Student: The target is bacterial ribonuclease Z: MEIQFLGTSAATPARNRNLTALALRPDQHKDWYLFDCGEATQHQIMKSQFSLAKLSKIFISHLHGDHWYGLPGLLNTRSLYGMSEPLQIYGPQGIEEALRTILRFSGANPSFPIDFIEITESGLVYENDSETISARALSHDLPCYAYIFEECERLGEIDAEALNGMACNPALYMVI

The starting minibinder is: GEPEKIAETQVDFNDKTYDVTAYKGGSSGNFVYDDNVLVIIVKADGKSYDVYVEDKPGVSVQDLIDLAVELVSDVLSQ

Computed backbone of the complex, before any changes:
Amino acid sequence: MEIQFLGTSAATPARNRNLTALALRPDQHKDWYLFDCGEATQHQIMKSQFSLAKLSKIFISHLHGDHWYGLPGLLNTRSLYGMSEPLQIYGPQGIEEALRTILRFSGANPSFPIDFIEITESGLVYENDSETISARALSHDLPCYAYIFEECERLGEIDAEALNGMACNPALYMVI
Amino acid sequence: GEPEKIAETQVDFNDKTYDVTAYKGGSSGNFVYDDNVLVIIVKADGKSYDVYVEDKPGVSVQDLIDLAVELVSDVLSQ
């Protein structure tokens, strides 16, 4: 998998607050995932190797604004460029109402389906043949989740019997 | 650039010892670090867990290590 922090460029934004975003691209496909979306995250994406057109999932840790206030702008940009692929947004209960309210009052009608998955407890939130994504509740003043990504690949013939034919790599994203 | 090792320690939590190494900056293998990125590598039971966290002003590296161990301990208990 490929991982990059987007909210912590050389221009240090976080002297007095956290403007975090993390990009993750699995090795098994071209789609990539975003963890949190602080202000100016879309500008960091434009400077990176990650394309908004290939962004398929967004995971929000908690609803302090420095972790999600970049979403309305990112969604609007994606729509203005005519992107039509579905987008899934995972996060704490309330994220759907908050975002749809902002989009409604700003006159935004996204050109693509948005599926909201509101998390209310720890557990598995997505899986396919090669990857799992789980949420884990953290102790925080708001509902807050760490995200556990794991991607497994088939080992070469030499290692297949020793490791049940799979090599798995976990990556964990947490906030304070 | 090369990641900087900023801590190497053991943490005892719930009757288990975790080997922990924290890095700041650089790039390696599957990921690219930035200036304020911490990767906390937590090892237990022959397994290794990479925990990605932003280095936050006013929070000590040891506090981040303790939280990363707590998270990994919880994942291992599933």

All structures and outcomes here are predictions, with no measurements behind them.

What do the binder swaps Y52R and L67K do?

Tutor: The design ranks lower. On binder strand 4, Arg52 keeps tyrosine's backbone hydrogen bonds to target Leu172 and Met174 but loses target Ala171. On helix 1, Lys67 trades target Met174 for Ile176. Charges probably suit these nonpolar surfaces poorly.

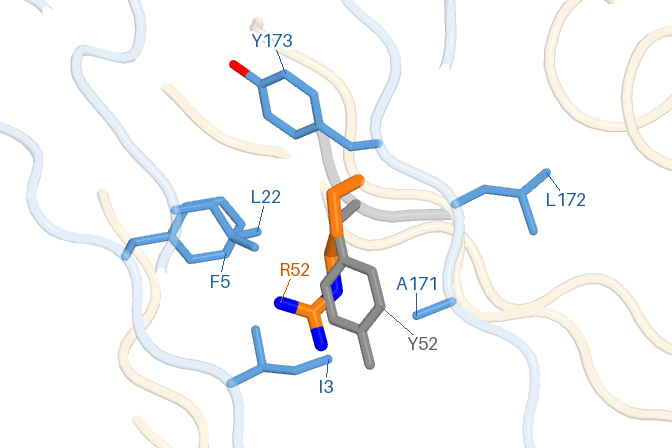
Y52R, old side chain gray and new orange, with target Ile3, Phe5 and Leu22 in blue. Each close-up shows one of several predicted models, with close polar atoms joined by dashes; the description keeps to bonds found in a majority of the models.

Student: And D50F with Y52K?

Tutor: It ranks far lower, with no reliable placement to inspect. Both original residues bond to the backbone of target Leu172, and Tyr52 also lies against target Ile3, Phe5 and Leu22. Losing that ring may be costly.

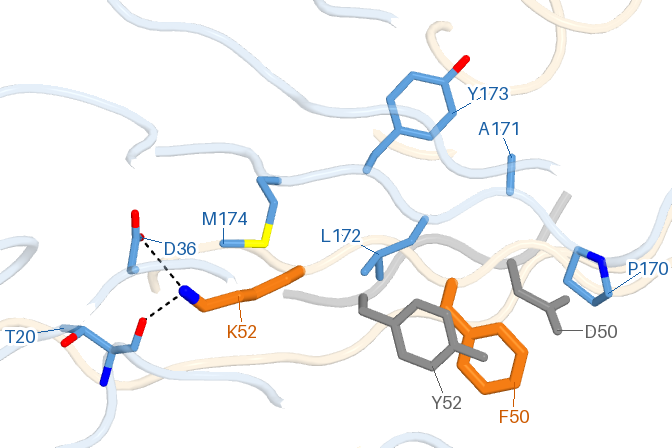
Y52K and D50F near target Pro170, Leu172 and Met174.

Student: What about V32L, Y52K and L64I?

Tutor: Much weaker binding is predicted, and the binder's position is again uncertain. Lys52 is the common suspect, although this step also alters a loop near target Phe5 and a helix contact with target Ile176.

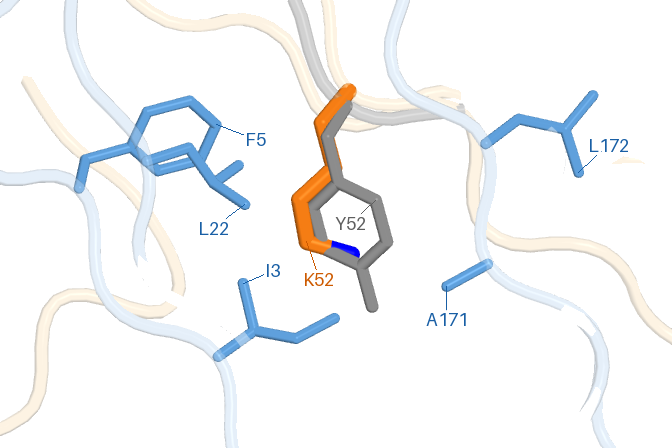
Y52K beside target Ile3, Phe5 and Leu22.

Student: How do V51I, E54I and L67V fare?

Tutor: They rank lower. Binder Ile51 keeps valine's partners, and Val67 adds target Ile176. Loop residue 54 exchanges a hydrogen bond to target Asn18 for contact with Phe5 and Thr8, while binder Tyr52 loses target Leu22. The new nonpolar contacts apparently don't compensate.

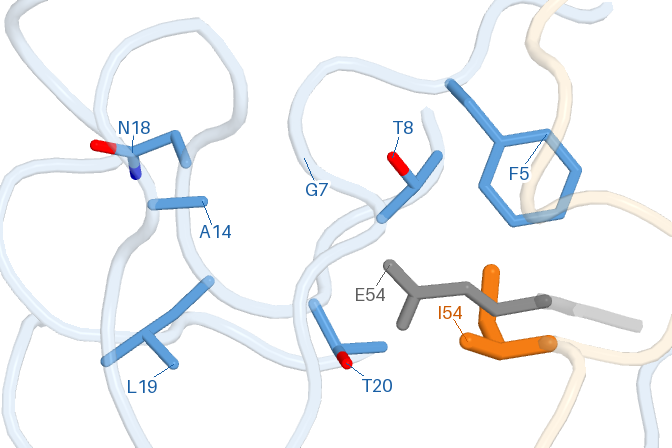
E54I among target Phe5, Thr8 and Asn18.

Student: D50H and V72I?

Tutor: This pair is predicted to bind more weakly. Binder His50 keeps the backbone bond to target Leu172, which helix position 72 still only grazes. But the binder shifts, and despite some new contacts, its Tyr49 leaves target Leu172 and its Tyr52 leaves target Phe5.

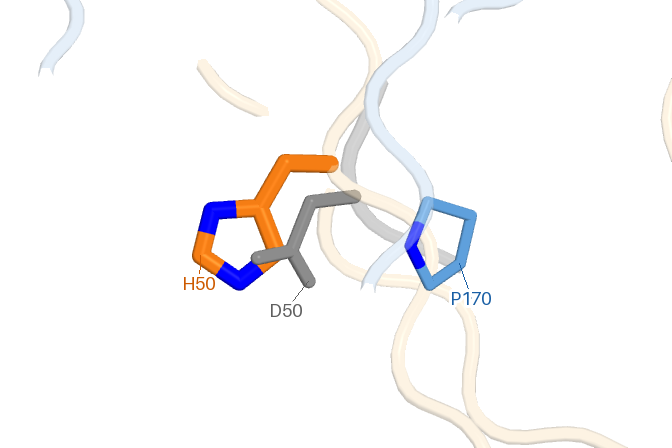
D50H beside target Pro170.

Student: What happens with Y49R and E54M?

Tutor: The result ranks lower. Binder Arg49 trades target Leu172 for Tyr173, and Met54 gives up the bond to target Asn18 to touch Phe5, Thr8 and Thr20. Strand 4 seems to slip: its Asp50 loses the backbone bond, and its Val51 leaves target Leu172 and Met174.

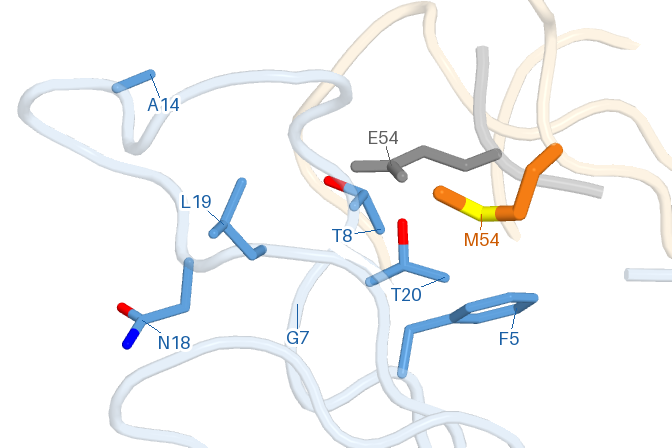
E54M with target Phe5, Thr8, Asn18 and Thr20.

Student: And E54R with L71Y?

Tutor: That ranks far lower, without a dependable bound arrangement. Binder Leu71 normally nestles among target Arg136, Ala146, Leu172 and Met174. Tyrosine might crowd that site, or the charge reversal at binder position 54 might be responsible.

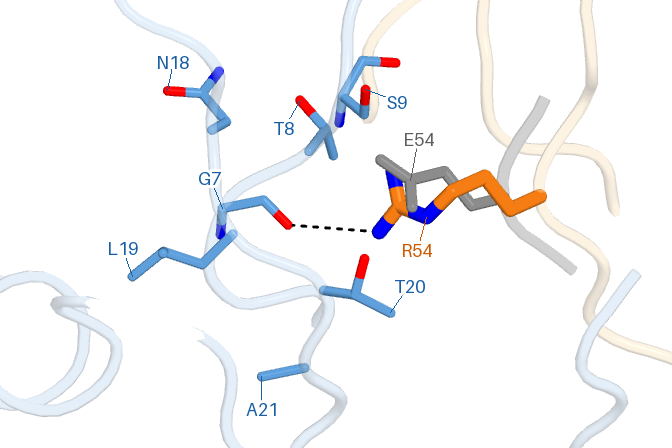
E54R near target Thr8, Asn18 and Thr20.

Student: What do Y33T and S48P do?

Tutor: They rank higher, giving a new incumbent. Neither loop position does much directly: 33 has no lasting contact, and 48 still just brushes target Pro170. However, binder Lys47 gains a salt bridge to target Glu150 and contact with Pro170. Proline may stiffen the loop and position its neighbor, though the swaps aren't separated.

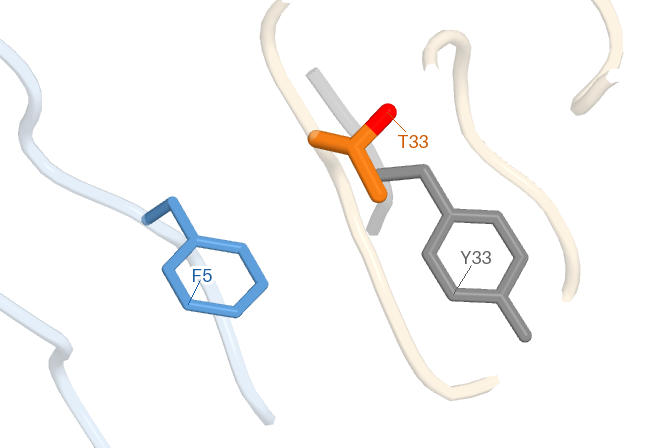
Y33T near target Phe5.

Student: Y49L and V51S?

Tutor: Predicted binding is much weaker, and no trustworthy placement emerges. Binder Tyr49 and Val51 together cover target Pro170, Leu172 and Met174. A smaller leucine and a polar serine plausibly leave that greasy patch poorly covered.

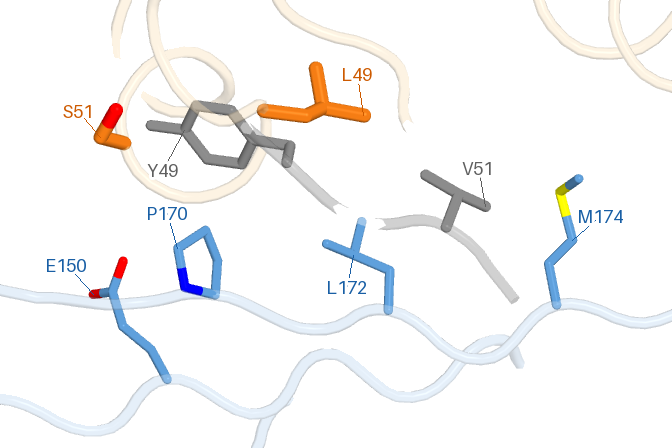
Y49L and V51S laid onto the earlier design's pose, with target Pro170, Leu172 and Met174.

Student: How about T33L and K47R?

Tutor: This design is predicted to bind more tightly and becomes the incumbent. Binder Leu33 reaches target Phe5, a natural hydrophobic partner. Nearby, binder Val32 and Asp34 gain hydrogen bonds to the target backbone at Ile3 and Gly7. Binder Arg47 keeps lysine's links to target Glu150 and Cys168 but loses Pro170, so the loop around 33 looks the likelier contributor.

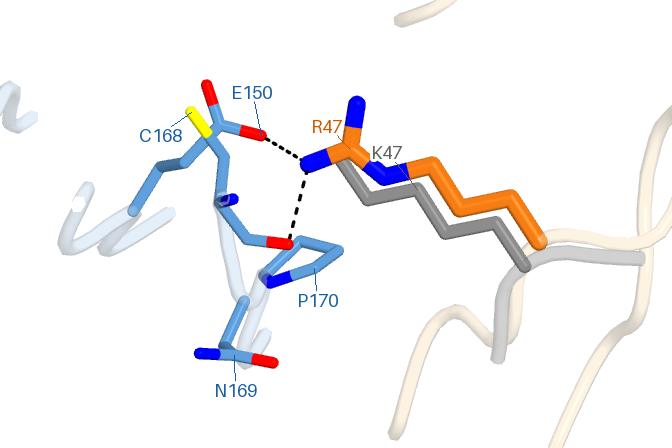
K47R with target Glu150, Cys168 and Pro170.

Student: What follows from E54L and D74E?

Tutor: A far lower rank. In the incumbent, Glu54 bonds to the backbone of target Leu19. Leucine's side chain cannot, and it meets target Phe5, Thr8 and Thr20 instead. On the helix, Glu74 keeps aspartate's charge yet nearly loses target Arg136. Either loss could matter.

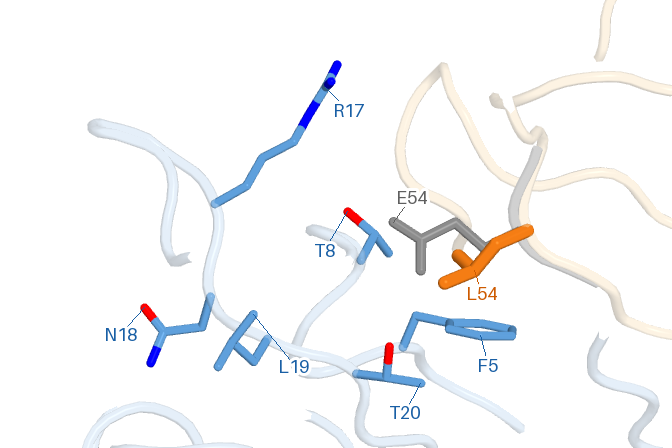
E54L among target Phe5, Thr8, Leu19 and Thr20.

Student: And F31L, E54L and K56D together?

Tutor: They also rank far lower. Binder Leu54 touches target Val175 instead of bonding to Leu19, and binder Asp56 loses lysine's hydrogen bond to target Ile176. Binder Leu31 hardly reaches target Ile3, and its neighbors lose their backbone bonds there, suggesting that the loop peels away.

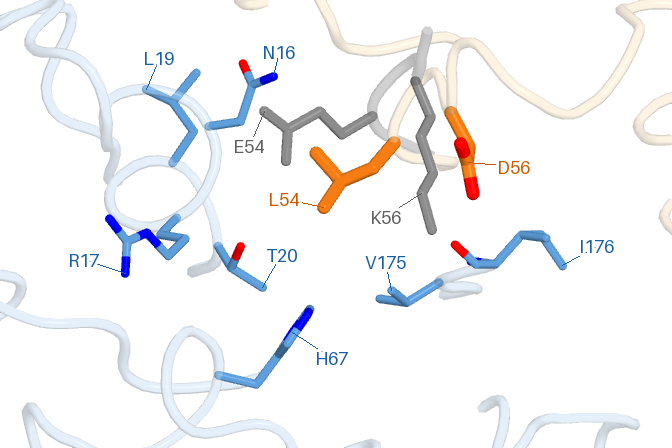
E54L and K56D near target Leu19, Val175 and Ile176.

Student: What about N30L with V32M?

Tutor: That design is predicted to bind much more weakly. Both positions keep their contacts, so those don't explain it. The cost may be indirect: binder Leu33 and Tyr52 lose target Phe5, and binder Asp34 loses its bond to target Gly7.

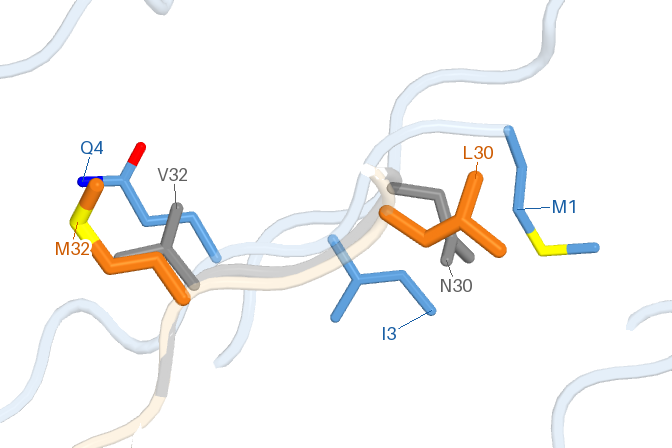
V32M and N30L beside target Met1, Ile3 and Gln4.

Student: D34N and D63E?

Tutor: This step ranks higher, and both swaps carry forward. Binder Asn34 keeps the bond to target Gly7 and adds Phe5 and Ser9, while helix position 63 still has no steady partner. A neutral amide may sit more easily beside an aromatic ring, although binder Leu33 and Tyr52 lose that ring and Lys56 loses its bond to target Ile176.

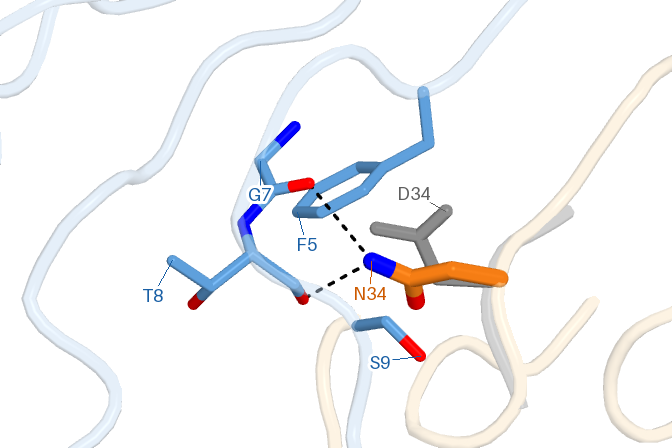
D34N with target Phe5, Gly7 and Ser9.

Student: How do V32S and Y49M fare?

Tutor: They rank far lower. Binder Ser32 retains valine's backbone bonds and contact with target Gln4, while binder Met49 keeps target Pro170 but loses Leu172. Tyrosine's broad ring may be missed, as may valine's preference for an extended backbone.

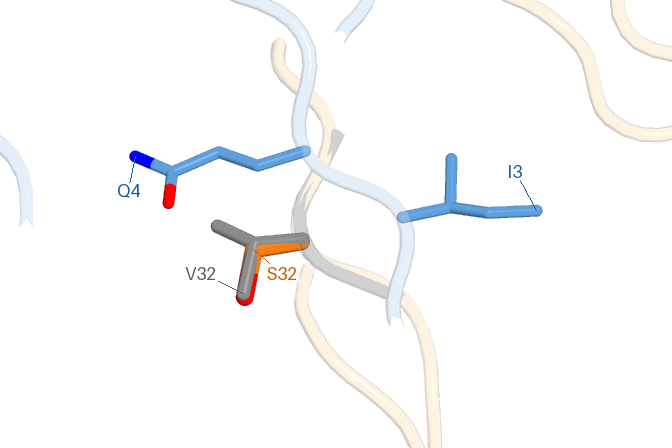
V32S beside target Ile3 and Gln4.

Student: And F31V, K43A and L67A?

Tutor: Tighter binding is predicted, making this the incumbent. Binder Val31 and Ala67 largely withdraw from target Ile3 and Met174, and position 43 has no stable contact either way. Elsewhere, binder Asn30 gains target Glu2. Target Phe5 regains binder Leu33 and forms a hydrogen bond through its backbone to Asn34, but loses packing with binder Asn34 and Val37. Smaller side chains may let the loop settle, though no single swap can take credit.

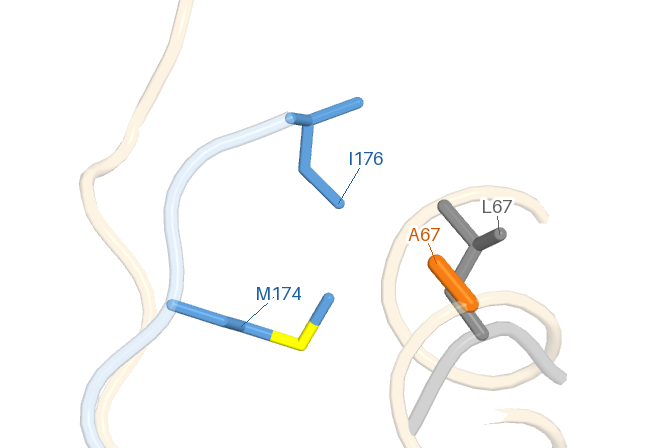
L67A near target Met174 and Ile176.

Student: Which design is best overall?

Tutor: That incumbent, which ranks far higher than the start. It carries F31V, Y33L, D34N, K43A, K47R, S48P, D63E and L67A: GEPEKIAETQVDFNDKTYDVTAYKGGSSGNVVLNDNVLVIIVAADGRPYDVYVEDKPGVSVQELIDAAVELVSDVLSQ

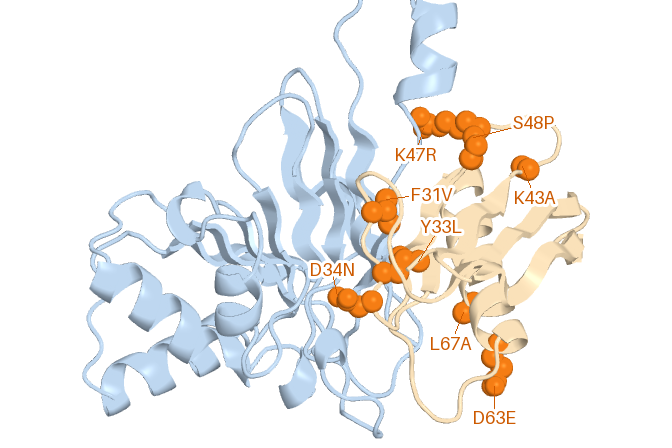
The final complex, target pale blue and binder pale orange, with side chains that differ from the start as orange spheres.

Student: So what does this target want from a binder?

Tutor: The predictions favor a strand whose backbone, at binder positions 50 and 52, pairs with target Pro170, Leu172 and Met174. Its aromatic Tyr49 and Tyr52 and nonpolar Val51 cover the adjoining hydrophobic surface, helped by Leu71 from the binder's helix.

They also favor a binder loop pairing with target Ile3 and Phe5 through Asn30 and Val32, followed by hydrophobic Leu33 and neutral, polar Asn34. Around the edges, they prefer a positive binder residue 47 facing target Glu150, binder Asp74 facing target Arg136, and binder Glu54, which ends up hydrogen-bonded to target Thr20 and His67.

They discourage a positive charge at binder position 52, losing the ring at 49, and hydrophobic residues or arginine at 54. Those swaps always come with others, so these are recurring patterns rather than isolated effects.